Substitutions in a nanobody designed against CutA

The target is the divalent-cation tolerance protein CutA from Magnetococcales.

Target sequence: MAMILIWSTLPKEEMALQLGQQLVEEQLVACAHLLPAGRSVYRWQGALQQEVEWTLLLKTRESLYSQVERRLRELHPYEVPEIMATAVVQVWQGYLDWVQASAPEQSMENA

Starting nanobody, numbered sequentially along the chain: QVQLQESGGGLVQPGGSLRLSCAASGTIIRRNALGWYRQAPGKERELVASIGSGGGTIYAESVEGRFTISRDNVKNTLYLQMNSLKPEDTAMYYCRDWNKDSWGQGTQVTVSS

Here is the predicted structure of the unmutated complex.
Amino acid sequence: MAMILIWSTLPKEEMALQLGQQLVEEQLVACAHLLPAGRSVYRWQGALQQEVEWTLLLKTRESLYSQVERRLRELHPYEVPEIMATAVVQVWQGYLDWVQASAPEQSMENA
Amino acid sequence: QVQLQESGGGLVQPGGSLRLSCAASGTIIRRNALGWYRQAPGKERELVASIGSGGGTIYAESVEGRFTISRDNVKNTLYLQMNSLKPEDTAMYYCRDWNKDSWGQGTQVTVSS
């Protein structure tokens, strides 16, 4: 089972921490790691913008991507939030085991 | 710019209920993430509840099960229903739009005998 990193950018540090905590509590991610504040530069409606933002890095199993994406879309302050995944091509097995235990798959079979 | 006006605070006995309202004006307010904060005397301001652009909610542990955040997009109003109030809920309550870095003047909630 592959591991992924999910990236999202938020406008406030406390919201990023609270959103990350919510996802960990829901067992959708094993870890929510908040990077220090950075600056985003982009063009919007013909004008350059520069904003202070926080990157939330989520560590989870690939099979949970759709559930994490849906939950982020529900909770995120932006209407069009950054939500994207990068594949983890190699990971030490002990860490992978911990990630999978902390973010377990939900059953999709009739019991 | 978005302008926020809080109302609905007051004095209430323990176990009572209040509903706070936040009237929002401006062009961006119907789908932006909104939240309620509070600041008790001698304490830092803390998040109480938020509702995201997609309608998901987050509550502080201390109020979960007792407070409910909601939004009326027709009236452009954010609500906080506060039930089973405790003296620890005494604070100035503020409404905030996460996309703007502005606060209203707040509405005082006092829970005492």

Nothing here is measured in the laboratory; all structures and changes in binding are computational predictions.

Round 1 makes W98→D in the binder's CDR3, and computed binding goes down. The tryptophan lies against target K12, E14 and M15, whereas the aspartate variant cannot be placed reliably. A short, charged side chain probably cannot replace the ring's nonpolar surface, and E14 may repel it. The starting design remains the parent, the best design so far.

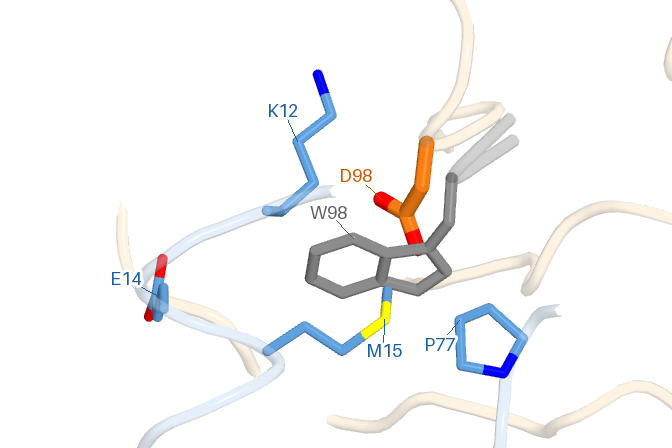
W98→D beside target K12, E14, M15 and P77, with the old side chain gray, the new one orange and target residues blue. Dashes in these pictures mark polar contacts in a single prediction; the text goes by what most predictions agree on, which may be fewer bonds.

In round 2, A33→G in CDR1 is predicted to boost binding. The alanine rests against target P77, while the glycine forms a backbone hydrogen bond with it, suggesting that removing the methyl lets the chains approach. Binder I58 gains contact with target Q18 and L19, and binder W98 exchanges contact with E14 for P77. This variant becomes the parent.

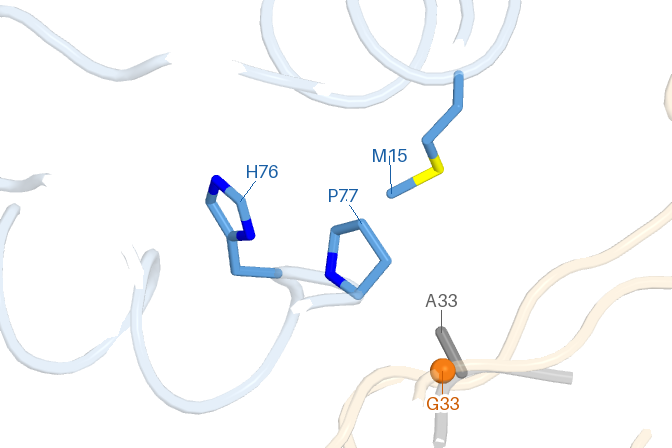
A33→G with target M15, H76 and P77.

Round 3 combines N32→D/S50→D/G54→S across CDR1 and CDR2, and computed binding falls sharply. The original residues only graze the target: N32 at P77, S50 at M15 and Q18, and G54 at R73 and E74. The variant has no dependable placement. Two new carboxylates near an acidic surface may be costly, but the substitutions cannot be judged separately.

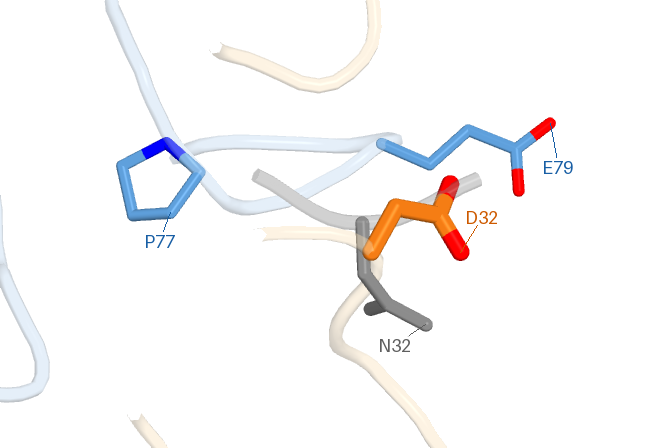
N32→D with target P77 and E79.

With W98→F, round 4 yields what is expected to be a much stronger binder. Phenylalanine keeps the contacts with target K12, M15 and P77 and adds a hydrogen bond from its backbone to K12. Elsewhere, binder R31 gains a salt bridge to target E79, G54 a backbone hydrogen bond to E74, and N99 contact with Y78. The smaller ring seems to let the loops settle more closely, and it is carried forward.

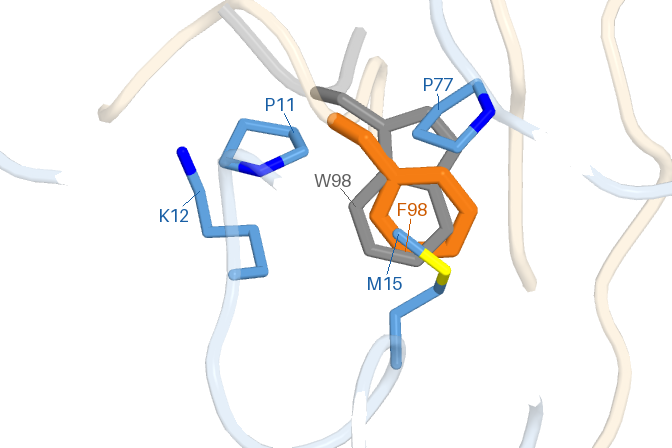
W98→F with target P11, K12, M15 and P77.

Round 5, G33→L/S53→F/G55→N, is predicted to diminish binding greatly. In the parent these residues make backbone hydrogen bonds with target P77, H76 and E74, respectively; the variant finds no settled position. Larger side chains plausibly obstruct this close meeting of main chains.

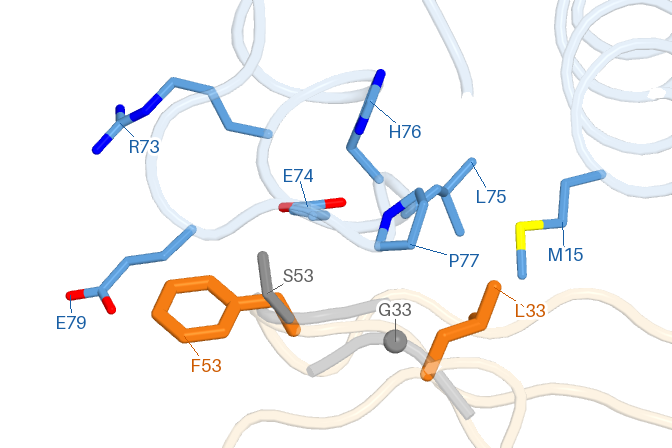
S53→F and G33→L with target residues including M15, H76, P77 and E79.

Computed binding goes down in round 6, with R31→G/F98→W/K100→N. Glycine gives up the salt bridge to target E79, and positions 98 and 100 lose their backbone hydrogen bonds to target K12. Binder L47 and S53 also lose hydrogen bonds. The tryptophan additionally reaches target P11 and Y78, and binder R30 engages target Y42 and E53, but these gains apparently do not compensate.

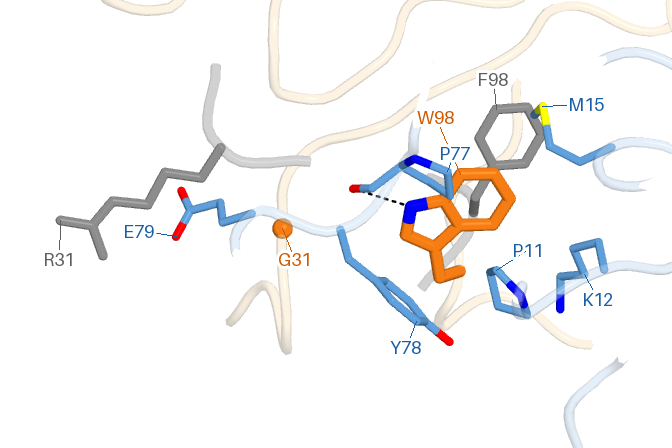
F98→W and R31→G with target P11, K12, M15, P77, Y78 and E79.

Round 7 introduces R31→K/G52→A/I58→L, and the result is expected to be a far weaker binder. In the parent, R31 pairs with target E79, G52 skims E74 to H76, and I58 nestles among Q18, L19, Q22 and L75. Although each substitution is chemically conservative, no reliable complex emerges, which suggests that exact shape matters at one or more of these sites.

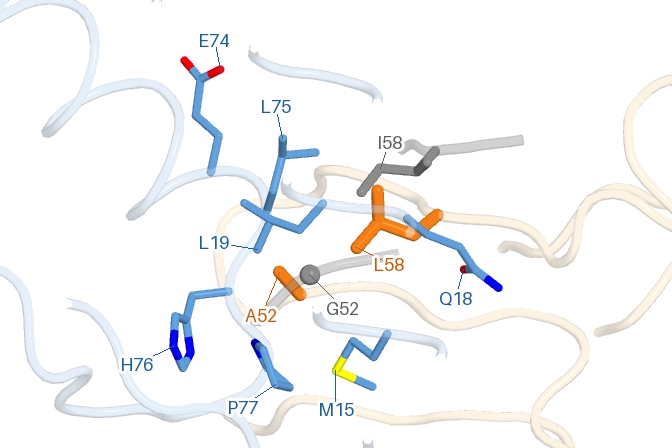
I58→L and G52→A with target residues including Q18, L19, E74 and L75.

In round 8, S53→R in CDR2 is predicted to diminish binding. Arginine retains the main-chain bond with target H76 but loses the serine's side-chain hydrogen bonds to the backbone of H76 and Y78. It leans on target E79, while binder R31 loses its contact and salt bridge there. The new arginine appears to displace the existing one.

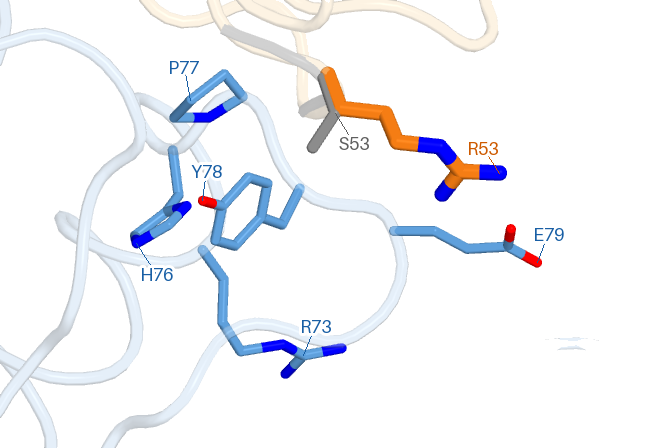
S53→R with target R73, H76, P77, Y78 and E79.

Round 9 makes R30→S/Y59→E/K100→R, one in each CDR, and computed binding goes up. Position 30 has no lasting target contact before or after, E59 only brushes target Q18, and R100 keeps the backbone hydrogen bond to target K12. Binder S50 gains a hydrogen bond to Q18 as binder L47 loses one. These contacts do not clearly explain the gain. All three substitutions enter the parent.

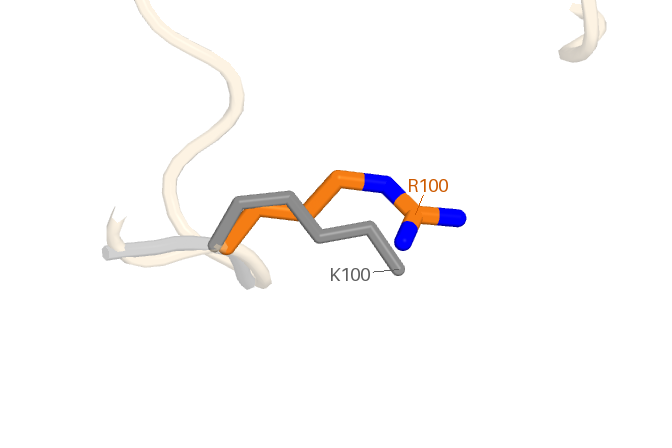
K100→R, with no target residue near enough to draw.

Round 10, I28→T in CDR1, leaves computed binding essentially unchanged. Neither residue contacts the target consistently. Binder E61 comes near the similarly charged target E25 without evident cost, and the parent keeps I28.

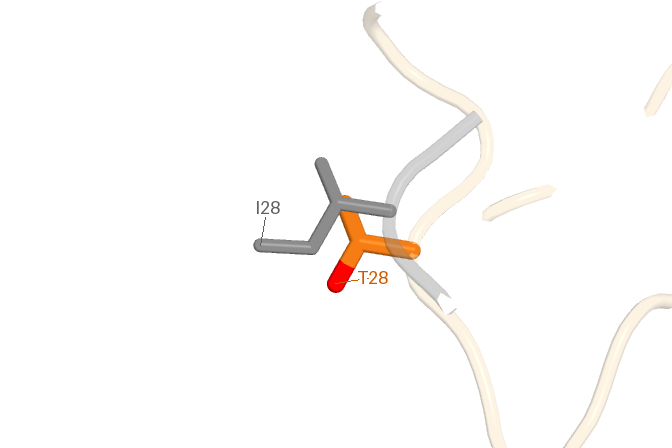
I28→T, with no target residue within drawing range.

In round 11, G55→S/I58→E/F98→L sends computed binding steeply down, and the variant's position is uncertain. The parent uses G55 for a backbone bond with target E74, I58 to cover the patch around L19 and L75, and F98 to meet K12, M15 and P77. A charge on that nonpolar patch, loss of the ring and a less flexible loop could each contribute.

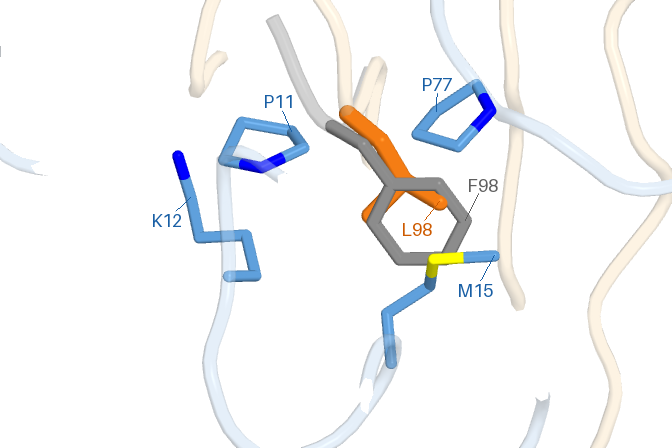
F98→L, overlaid on the parent's pose, with target P11, K12, M15 and P77.

A much weaker binder is expected from round 12, R31→K/G52→W/G54→F. Parent R31 lies against target E79, and both glycines make only glancing contact along R73 to H76. No convincing complex is modelled for the variant, perhaps because the loop has no room for the aromatic rings.

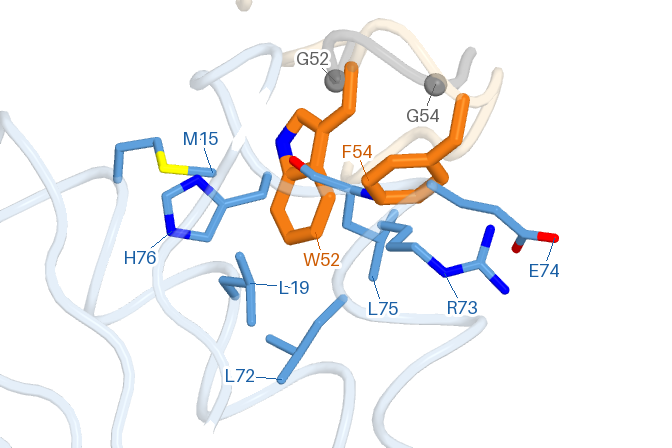
G52→W and G54→F, overlaid on the parent's pose, with target M15, L19 and L72 to H76.

Round 13 applies I58→G/F98→Y/D101→E and is predicted to diminish binding severely. Glycine removes the side chain that covers target L19 and L75, tyrosine adds a hydroxyl to the ring beside M15 and P77, and glutamate lengthens the salt-bridge partner of K12. The variant cannot be positioned with confidence, and the share of each substitution is unknown.

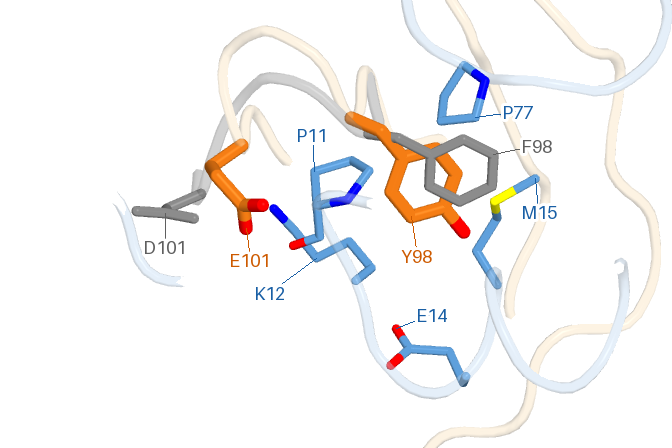
F98→Y and D101→E, overlaid on the parent's pose, with target P11, K12, E14, M15 and P77.

With S53→Y/G54→K/R96→D in round 14, computed binding drops a long way. Y53 keeps the backbone bond with target H76 and adds contact with Y78 and E79, but K54 presses a positive charge against target R73, which glycine only grazes. In CDR3, D96 turns a like-charge approach to target K12 into a salt bridge, yet forfeits the arginine's bridge to E14. Binder Y37 also loses its hold on E14, and G55 its backbone bond to target E74. Repulsion and lost bonds probably outweigh the gains, which include new backbone hydrogen bonds from binder L47.

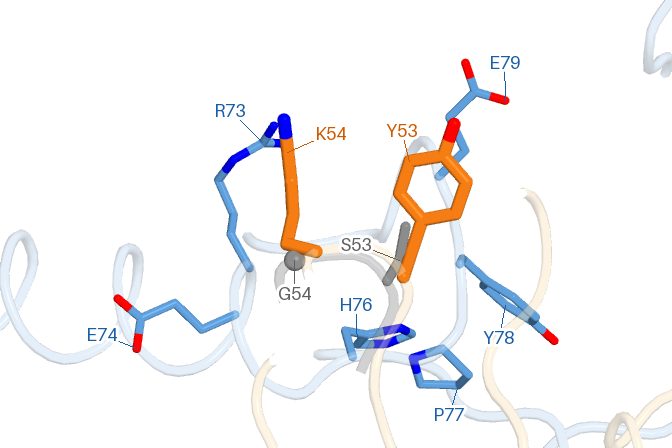
S53→Y and G54→K with target R73, E74 and H76 to E79.

Round 15, G52→S/G56→N/R100→F, is expected to give a far weaker binder. In the parent, G52 lies lightly along target E74 to H76, while the backbones of G56 and R100 bond to target E74 and K12. The variant lacks a well-defined placement. Replacing the glycines may distort CDR2, though an effect of F100 cannot be excluded.

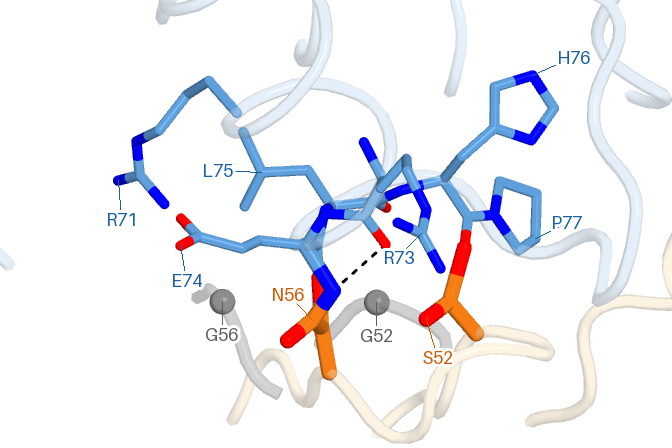
G52→S and G56→N with target R71 and R73 to P77.

Round 16 makes G52→Y alone, and computed binding plunges. The glycine's faint contact with target E74, L75 and H76 gives way to a complex that cannot be modelled reliably. Sparse contact at a glycine need not mean there is space for a ring.

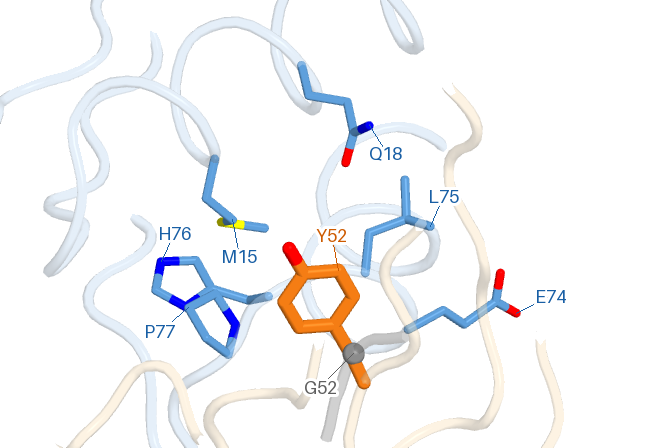
G52→Y, overlaid on the parent's pose, with target M15, Q18 and E74 to P77.

In round 17, G52→L is predicted to diminish binding greatly, again leaving no trustworthy placement. An aliphatic side chain thus fares like an aromatic one. The likely requirement beside target E74 to H76 is glycine's small size or its backbone freedom.

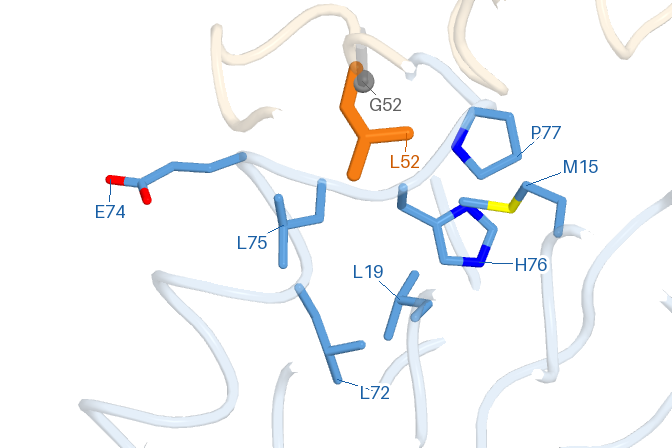
G52→L, overlaid on the parent's pose, with target M15, L19, L72 and E74 to P77.

Round 18 combines G52→Y/S53→M/T57→L, and computed binding goes far down. Parent S53 bonds to the backbone of target H76 and T57 just reaches L75, but the variant's contacts are unresolved. Since G52→Y causes a large predicted loss alone, this says little about the other two substitutions.

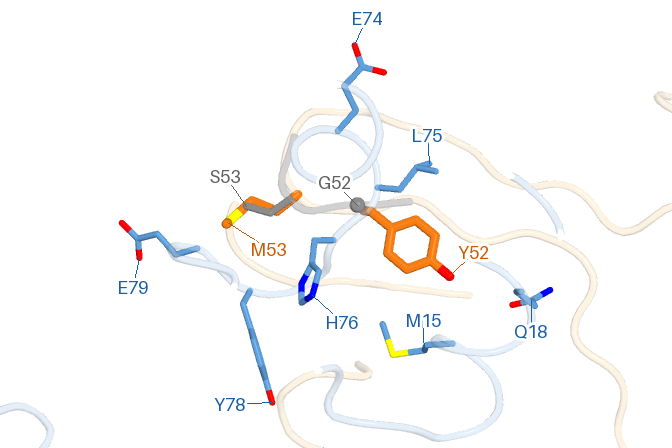
S53→M and G52→Y with target residues including E74, L75, H76 and E79.

In round 19, R31→N/G33→Y/S53→K is expected to produce a much weaker binder. The parent residues meet target E79, P77 and H76, respectively, the latter two through backbone hydrogen bonds; the variant has no clear binding position. Crowding by tyrosine would fit the preference for glycine over alanine at position 33, although its effect is not isolated.

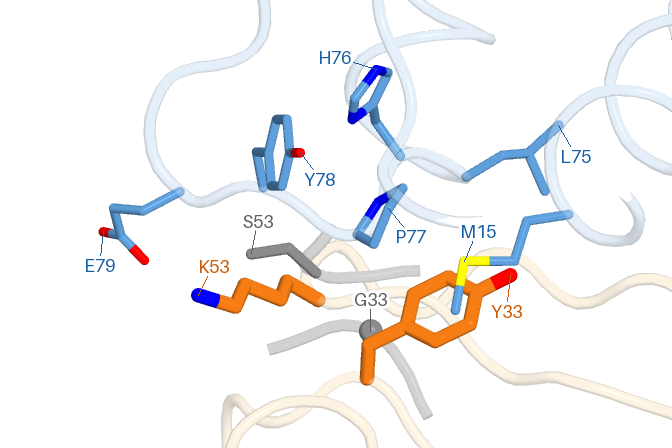
S53→K and G33→Y with target M15 and L75 to E79.

The best design is the parent established in round 9, carrying R30→S/A33→G/Y59→E/W98→F/K100→R. It is expected to be a much stronger binder than the starting nanobody, and its interface is modelled with confidence.

Final sequence: QVQLQESGGGLVQPGGSLRLSCAASGTIISRNGLGWYRQAPGKERELVASIGSGGGTIEAESVEGRFTISRDNVKNTLYLQMNSLKPEDTAMYYCRDFNRDSWGQGTQVTVSS

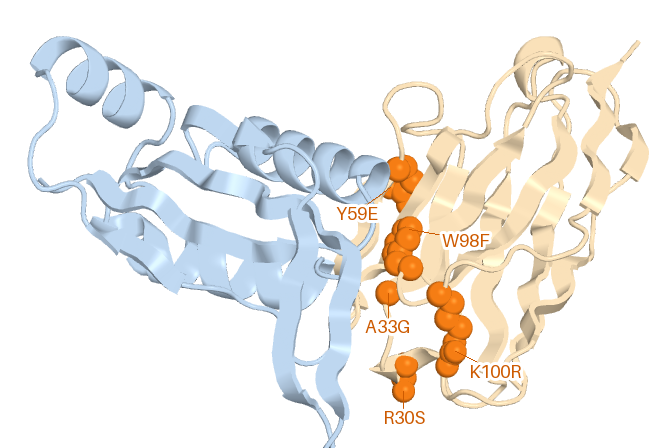
The final complex, with the target pale blue, the binder pale orange and side chains that differ from the start as orange spheres.

The predictions favor a binder that lays its main chain closely along target E74 to P77. Binder G33, S53, G55 and G56 supply the backbone hydrogen bonds, and small residues appear to suit this stretch. Single substitutions support glycine at 33 and 52 and serine over arginine at 53; the case for glycines at 54 to 56 rests on combined substitutions.

Two hydrophobic side chains support this contact. Phenylalanine at binder position 98 meets target K12, M15 and P77 and is favored over tryptophan or aspartate. Binder I58 covers target Q18, L19, Q22 and L75, though it is never changed alone, and framework L47 adds contact with E14, M15 and Q18. Polar residues complete the modelled interface: binder D101 pairs with target K12, R96 and Y37 hold E14, S50 bonds to Q18, N99 meets P77 and Y78, and R31 rests against E79.

The predictions disfavor bulk at binder position 52, a carboxylate at 98 and an arginine at 53 that competes with R31. Less directly, they argue against large residues at 33, losing the hydrophobic side chain at 58 and placing a positive charge beside target R73.